The target is an HTH gntR-type domain-containing protein, or one domain of it: MSIDRTRAMWPQIATAITGRIKDGTYPPGSKIPSVVQLAAEFDVVNSTAQRAMEAVRAEGLTRSEAGMGTFVLTPEERDR

The starting binder is a nanobody of 122 residues: QVQLVESGGGLVQPGGSLRLSCAASGFIDDLLAMGWYRQAPGKQRELVARFGILGSTRYADSVKGRFTISGDNAKNTVYLQMNSLKPEDTAVYYCNALLLSDDDDPTTENYWGQGTQVTVSS

Structure prediction before any mutation:
Amino acid sequence: MSIDRTRAMWPQIATAITGRIKDGTYPPGSKIPSVVQLAAEFDVVNSTAQRAMEAVRAEGLTRSEAGMGTFVLTPEERDR
Amino acid sequence: QVQLVESGGGLVQPGGSLRLSCAASGFIDDLLAMGWYRQAPGKQRELVARFGILGSTRYADSVKGRFTISGDNAKNTVYLQMNSLKPEDTAVYYCNALLLSDDDDPTTENYWGQGTQVTVSS
């Protein structure tokens, strides 16, 4: 996926991750790539990928588990 | 520095409606979400509704179907339409904003308004 590097990059990355959740690329309950892996994919610094990940979590789509990674919420978890 | 300005609280009869608004200002470049929490006397503060910058919404079970949160990201403003109000909804309602920190190791930070009283009395 290409992003417009003349504009803030983290919101575009957040939109891409959200799209992958919605289209099933990241299924419910699955672990999504790490901040480091996403930063490498989008060719951004880690802090930009981390900002995107925090935005996706703030949307209520993922949860972070210390030491285990970031997971897509199941439909049951979203209803809570 | 972020400031949250709430409005719309007041006294209303059961079954009535109120509309709360909250505008965020200051250093808001990394705003992620805004929402409303409430706290009744002797109870813990609880989430009422949350609006994410990508358009997501989340509601407490006790208000689903009665309250609607909406937002205008261009104005950094969130609205809470409160319909079919019940005495159990009586509380101080606090606007909340969630921001990323503006440093090299970004974390999330919560900011709070001063609160607006909603009273539903028979």

The site is mostly helical. It includes the target's Trp10, Ala14, Thr15 and Thr18, a stretch from Ser47 to Glu59, and Arg78, Asp79 and the loop residue Arg80. Numbering is sequential along each chain, without an antibody scheme. All structures and effects of sequence changes here are inferred from computer predictions, not measured.

Every swap is made in the binder, and each variant is compared with the parent sequence, the best design so far. The starting design has no reliable predicted position on the target, so its contacts are unknown.

Suppose that changing leucine 100 to threonine, in CDR3, leaves predicted binding about equal. True or false? False; the variant is predicted to bind worse. It has no reliable placement either, so no contact explains the drop.

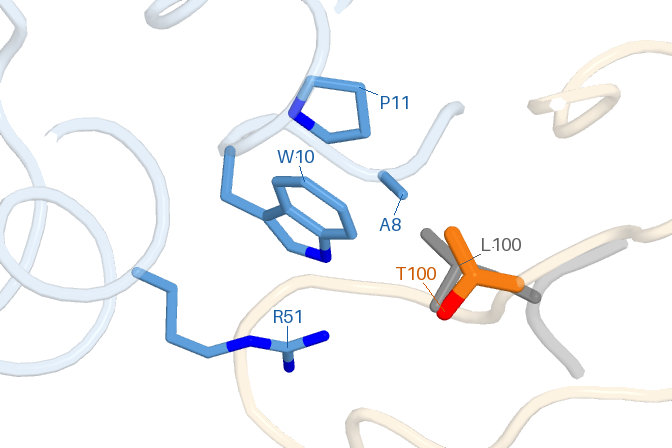
Leucine 100 to threonine near the target's Trp10 and Arg51, with the old side chain gray, the new one orange and target residues blue. Each close-up shows one of several predicted models, with close polar atoms joined by dashes; a bond that most other predictions lack is treated as absent in the text.

Could you tell me whether leucine 32 to phenylalanine, in CDR1, improves predicted affinity? No, it drops. The position of the binder stays uncertain, so the cost of the aromatic ring cannot be traced.

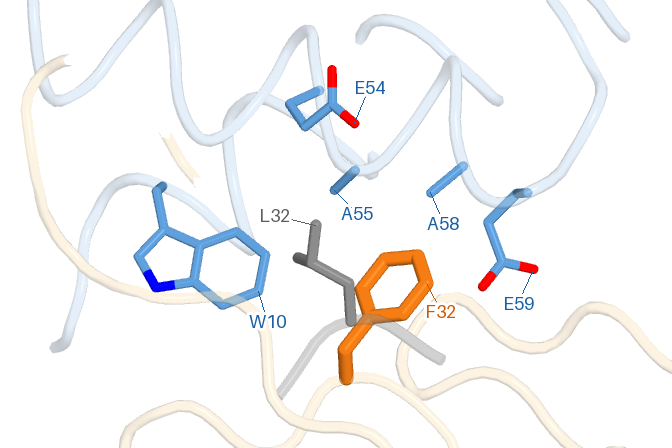
Leucine 32 to phenylalanine, with the target's Trp10, Glu54, Ala55, Ala58 and Glu59.

Is leucine 32 to methionine expected to enhance or reduce affinity? It is expected to reduce it, again without a trustworthy structure. Both replacements are hydrophobic, which hints that leucine's particular shape matters.

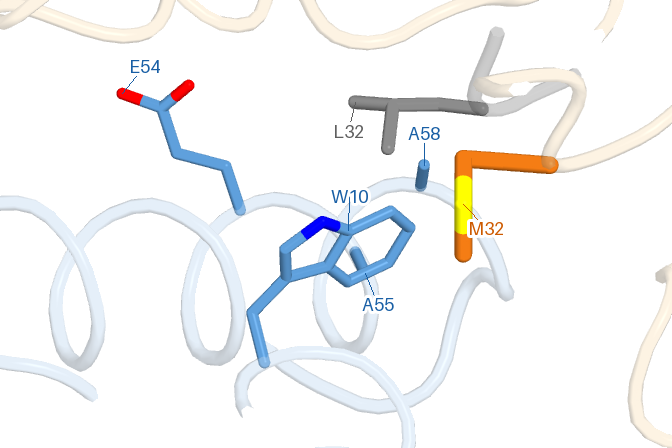
Leucine 32 to methionine, with the target's Trp10, Glu54, Ala55 and Ala58.

Take the claim that threonine 108 to glycine, in CDR3, makes little difference to predicted binding. Does it hold? No; the variant is predicted to bind worse. Glycine may loosen the loop, but the complex remains too uncertain to tell.

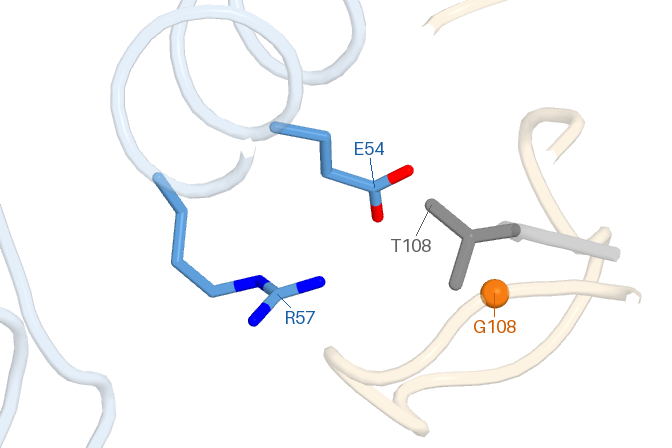
Threonine 108 to glycine, with the target's Glu54 and Arg57.

Would you say that alanine 33 to threonine, in CDR1, improves predicted affinity? Yes, greatly. The binder now takes a definite position, with Thr33 resting against the target's Ala58. A slightly larger side chain probably fills the space beside that small alanine. This swap is carried forward.

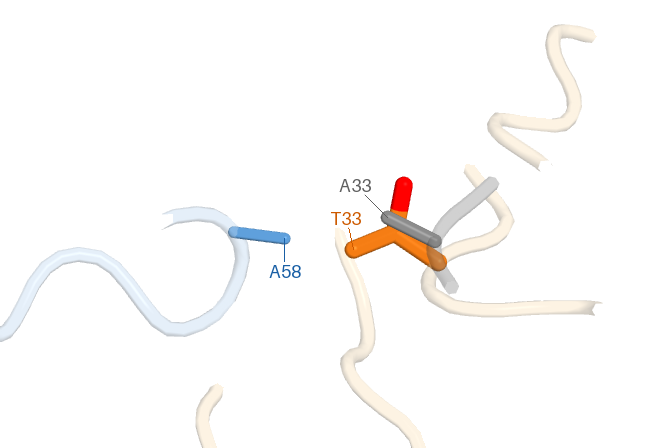
Alanine 33 to threonine, with the target's Ala58.

Arg58 in CDR2 hydrogen-bonds to the backbone of the target's Arg78 and Arg80. Is arginine 58 to lysine expected to raise or lower affinity? It is expected to raise it. Lysine keeps the same bonds, so the contacts do not explain the gain, though its compact charged tip may suit the backbone oxygens. Lys58 joins the parent sequence.

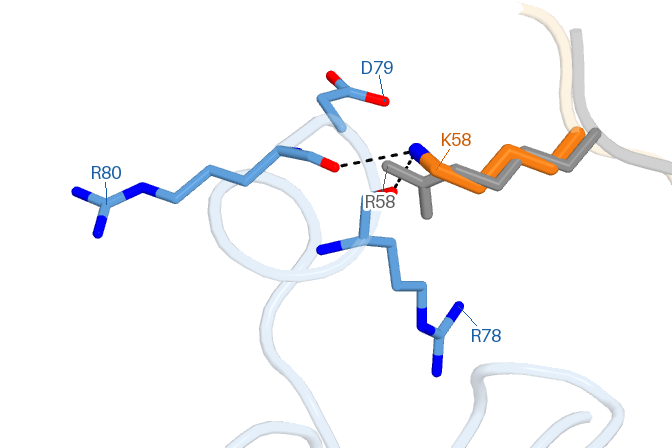
Arginine 58 to lysine, with the target's Arg78, Asp79 and Arg80.

Pro106 in CDR3 lies against the target's Ser47, Gln50 and Arg51. True or false: with proline 106 to glutamine, predicted binding stays about the same? True. Gln106 makes no lasting contact, so the rest of this interface apparently holds without the proline. The parent sequence is unchanged.

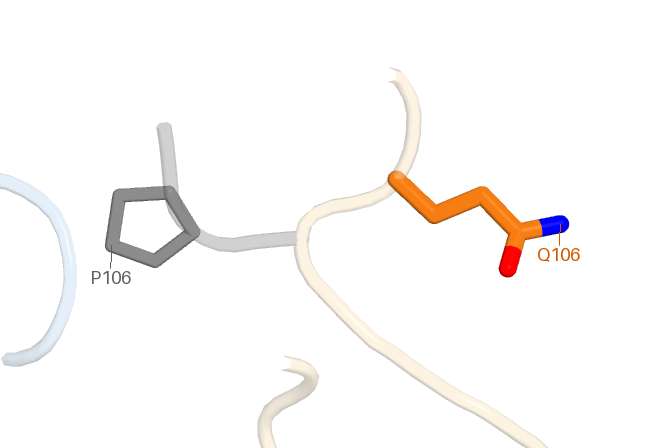
Proline 106 to glutamine, with no target residue near enough to draw.

The binder's Leu100 nestles against the target's Trp10, Arg51 and Glu54. Can you tell whether leucine 100 to alanine, together with proline 106 to glutamine, improves predicted affinity? No, it falls sharply, and the binder loses its defined position. Since the glutamine alone is tolerated, the likely cause is the loss of leucine's bulk, by itself or on top of the missing proline.

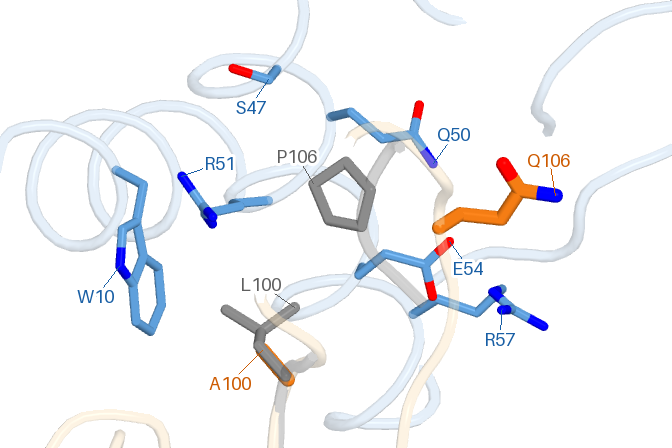
Leucine 100 to alanine and proline 106 to glutamine, overlaid on the parent's pose with the target's Trp10, Ser47, Gln50, Arg51 and Glu54.

Arg50 in CDR2 only grazes the target's Ala58. Should arginine 50 to tyrosine be expected to strengthen or weaken binding? It is expected to weaken it. Tyr50 brushes the target's Ala58, Glu59 and Gly60 without settling on them. Losing a positive charge near an acidic residue may matter, but such faint contacts leave the reason open.

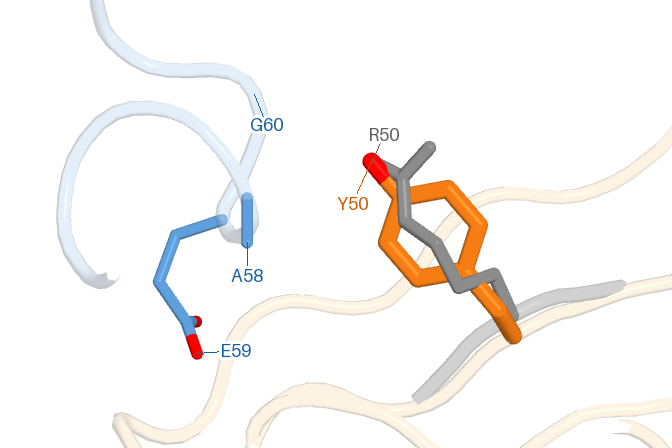
Arginine 50 to tyrosine, with the target's Ala58, Glu59 and Gly60.

Asp29 in CDR1 lightly touches the target's Trp10, while the binder's Leu100 meets Trp10, Arg51 and Glu54. Is it true that aspartate 29 to asparagine plus leucine 100 to isoleucine leaves predicted binding about equal? No; the variant is predicted to bind better. Asn29 has no stable contact, Ile100 sits on Arg51 and Glu54, and the binder's Asp30 now leans on Trp10. This variant alone cannot divide the credit, and both swaps are carried forward.

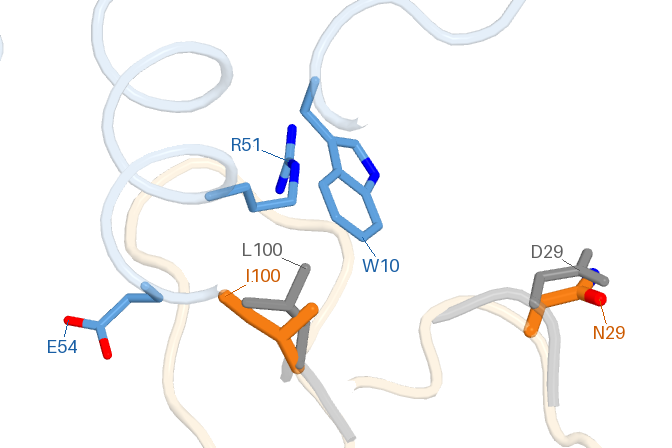
Aspartate 29 to asparagine and leucine 100 to isoleucine, with the target's Trp10, Arg51 and Glu54.

The binder's Asn29 has no regular partner on the target. Could you say whether reverting it, asparagine 29 to aspartate, improves predicted affinity? No, it is steady. Asp29 grazes the target's Trp10, and Ile100 replaces Asp30 in packing against that ring, while the binder's Leu54 leaves the target's Ala55. The earlier gain therefore probably comes from isoleucine, whose branching may fit better along Arg51 and Glu54. The parent sequence keeps Asn29.

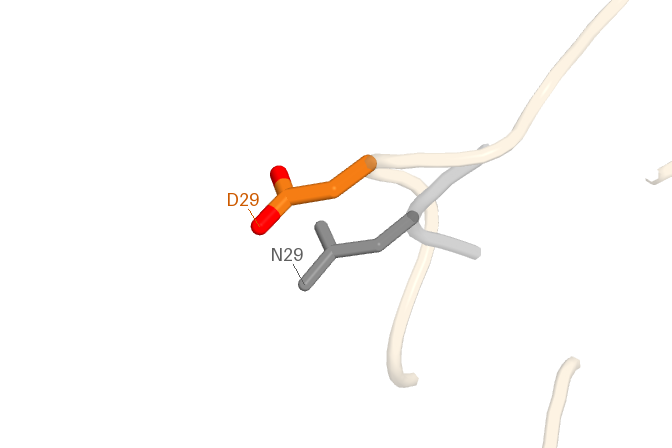
Asparagine 29 to aspartate, with no target residue near enough to draw.

Ser56 in CDR2 lies against the target's Glu59 and hydrogen-bonds to its side chain and backbone, while Asp104 in CDR3 just reaches the target's Ser47. Are serine 56 to phenylalanine and aspartate 104 to serine together expected to enhance or reduce affinity? Neither, so they are not kept.

Phe56 retains a bond from its backbone to Glu59 and spreads over the target's Thr18, Lys22, Glu59 and Leu61, while Ser104 still only skims Ser47. The binder's Leu54 gains contact with the target's Val56, but its Gly55 loses a bond to Glu59. New packing may offset lost hydrogen bonds, though the two swaps cannot be separated.

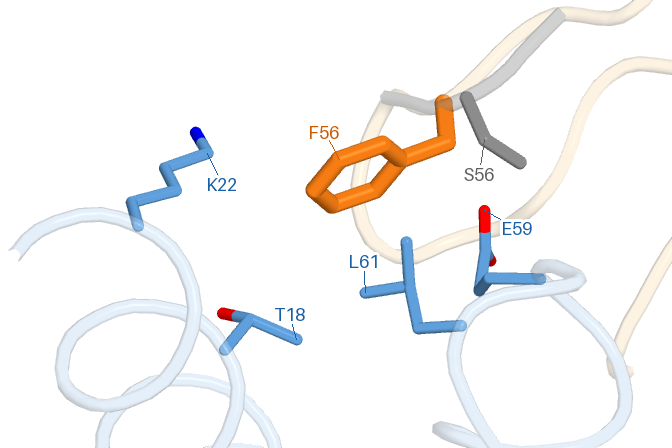
Serine 56 to phenylalanine, with the target's Thr18, Lys22, Glu59 and Leu61.

The binder's Ile100 rests on the target's Arg51 and Glu54. Suppose isoleucine 100 to tyrosine leaves predicted binding much as it is. True or false? False; the variant is predicted to bind far worse.

Tyr100 keeps those contacts, reaches the target's Trp10 and bonds to the backbone of Arg51, with which the binder's Asp30 now forms a salt bridge. However, the binder's Ser101 and Asp102 lose their hydrogen bond and salt bridge to Arg51, and Pro106 leaves the target's Ser47. The large ring seems to gain its own contacts by displacing the rest of CDR3.

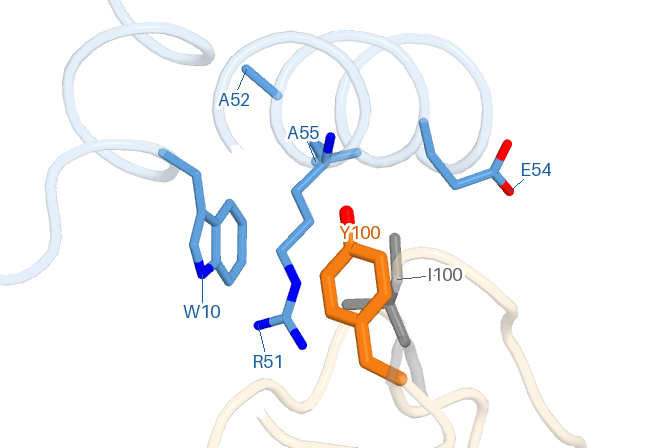
Isoleucine 100 to tyrosine, with the target's Trp10, Arg51, Ala52, Glu54 and Ala55.

Thr107 in CDR3 makes no consistent contact with the target. Can you tell me whether threonine 107 to lysine improves predicted affinity? No, it holds level. Lys107 finds no partner either, which probably explains why the added charge matters so little. The threonine stays.

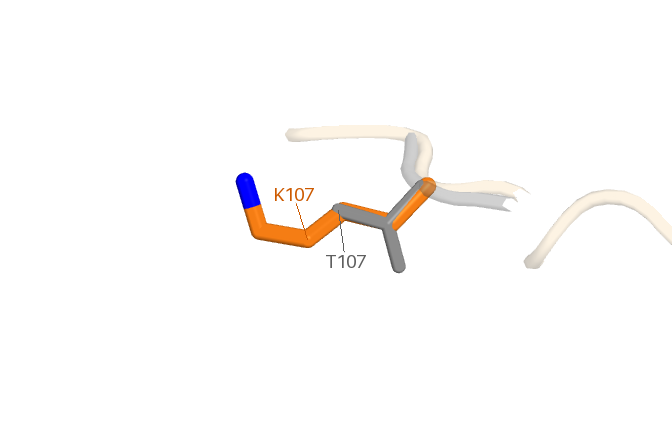
Threonine 107 to lysine, with no target residue near enough to draw.

Asp30 in CDR1 leans on the target's Trp10. Is aspartate 30 to glutamine expected to help or hurt affinity? It is expected to do neither. Gln30 meets the ring only lightly, suggesting that neither close packing nor a negative charge is essential here. The aspartate stays.

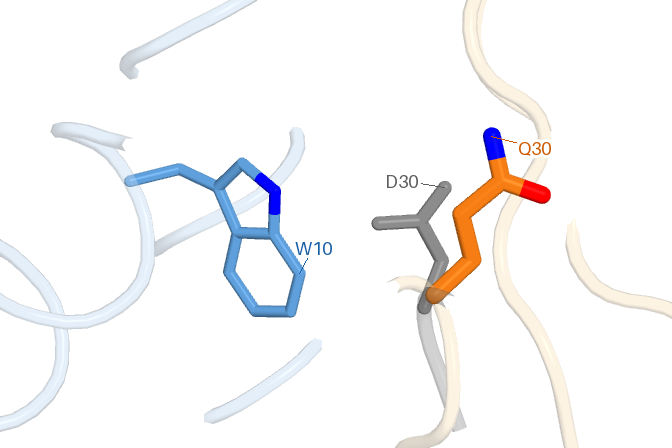
Aspartate 30 to glutamine, with the target's Trp10.

The binder's Pro106 still lies on the target's Ser47, Gln50 and Arg51, but the parent sequence now carries Asn29 and Ile100. Is it true that proline 106 to glutamine leaves predicted binding about equal here? No; the variant is predicted to bind far worse and has no dependable placement. Perhaps the loop relies more on proline's rigidity once isoleucine occupies position 100. A swap tolerated in one sequence can be costly in a close relative.

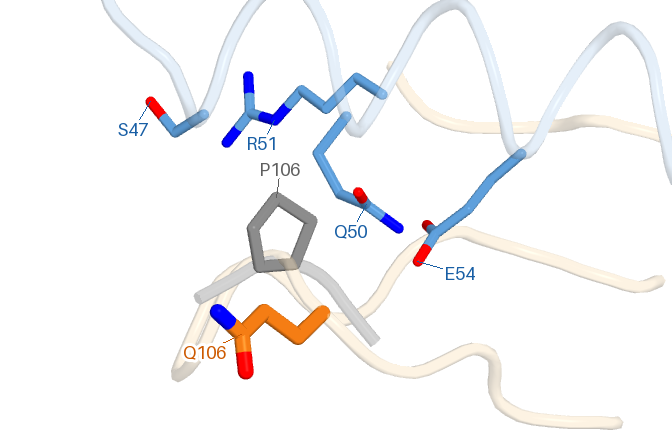
Proline 106 to glutamine, with the target's Ser47, Gln50, Arg51 and Glu54.

The binder's Thr33 sits against the target's Ala58. Would you say that threonine 33 to isoleucine improves predicted affinity? No, it drops steeply, and the binder's position becomes uncertain. Isoleucine is branched like threonine but larger and without a hydroxyl. Since alanine also fares poorly, this spot may need threonine's intermediate size, its polarity, or both.

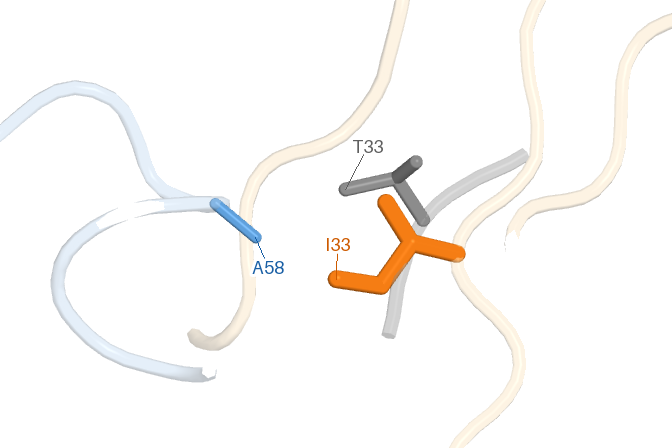
Threonine 33 to isoleucine, overlaid on the parent's pose with the target's Ala58.

The binder's Leu32 fits among the target's Trp10, Glu54, Ala55 and Ala58. Is leucine 32 to arginine expected to enhance or reduce affinity? It is expected to reduce it greatly, and no reliable complex emerges. Despite the nearby glutamate, this patch is largely nonpolar and probably cannot house a long, charged side chain. With phenylalanine and methionine also losing earlier, shape appears to count too.

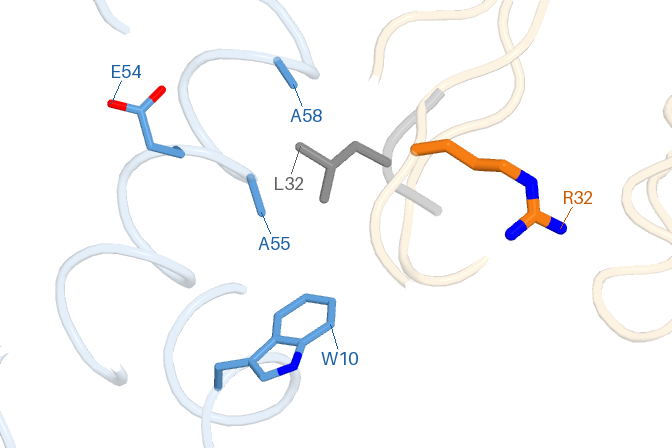
Leucine 32 to arginine, with the target's Trp10, Glu54, Ala55 and Ala58.

Leu98 in CDR3 makes only glancing contact with the target's Ala58. True or false: leucine 98 to phenylalanine leaves predicted binding about the same? False; the variant is predicted to bind far worse. Phe98 presses on Ala58, but the binder's Asp30 leaves the target's Trp10, and its Gly55 and Ser101 lose backbone bonds to the target's Glu59 and Arg51. The ring may act as a wedge, disturbing all three binder loops.

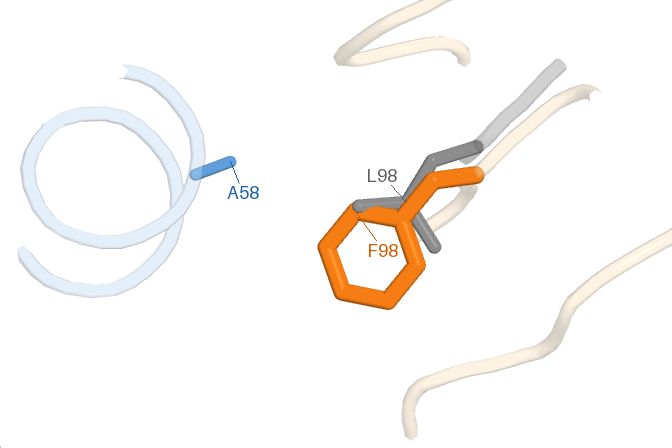
Leucine 98 to phenylalanine, with the target's Ala58.

The best design combines aspartate 29 to asparagine, alanine 33 to threonine, arginine 58 to lysine and leucine 100 to isoleucine. It is predicted to bind far better than the start, with moderate confidence in the modelled interface.

Its sequence is: QVQLVESGGGLVQPGGSLRLSCAASGFINDLLTMGWYRQAPGKQRELVARFGILGSTKYADSVKGRFTISGDNAKNTVYLQMNSLKPEDTAVYYCNALLISDDDDPTTENYWGQGTQVTVSS

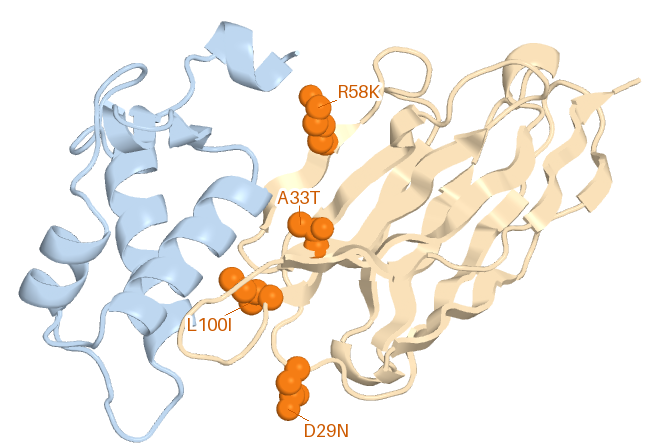
The whole final complex, with the target pale blue, the binder pale orange and side chains that differ from the start as orange spheres.

For this target, the predictions favor closely sized side chains along the helical face. In the binder, that means leucine at 32 among the target's Trp10, Glu54, Ala55 and Ala58, threonine at 33 against Ala58, and a medium, branched hydrophobe at 100, preferably isoleucine, over Arg51 and Glu54.

Polar contacts surround this core. The binder's Ile53 through Ser56 hold the target's Glu59 through backbone hydrogen bonds, with Ile53 and Leu54 adding hydrophobic packing. Position 58 favors lysine for reaching the backbone of the target's Arg78 and Arg80. The target's Arg51 is held by the backbones of the binder's Ser101 and Asp103 and a salt bridge from Asp102, with Pro106 packed alongside.

Binder positions 29, 30 and 107 tolerate the swaps tried, as do 56 and 104 when changed together. The predictions argue against aromatic rings at 32, 50, 98 and 100, methionine or arginine at 32, alanine or isoleucine at 33, small residues at 100, glycine at 108, and glutamine at 106 in the final design. Above all, they disfavor added bulk that gains a local contact at the expense of the bonds to the target's Arg51 and Glu59.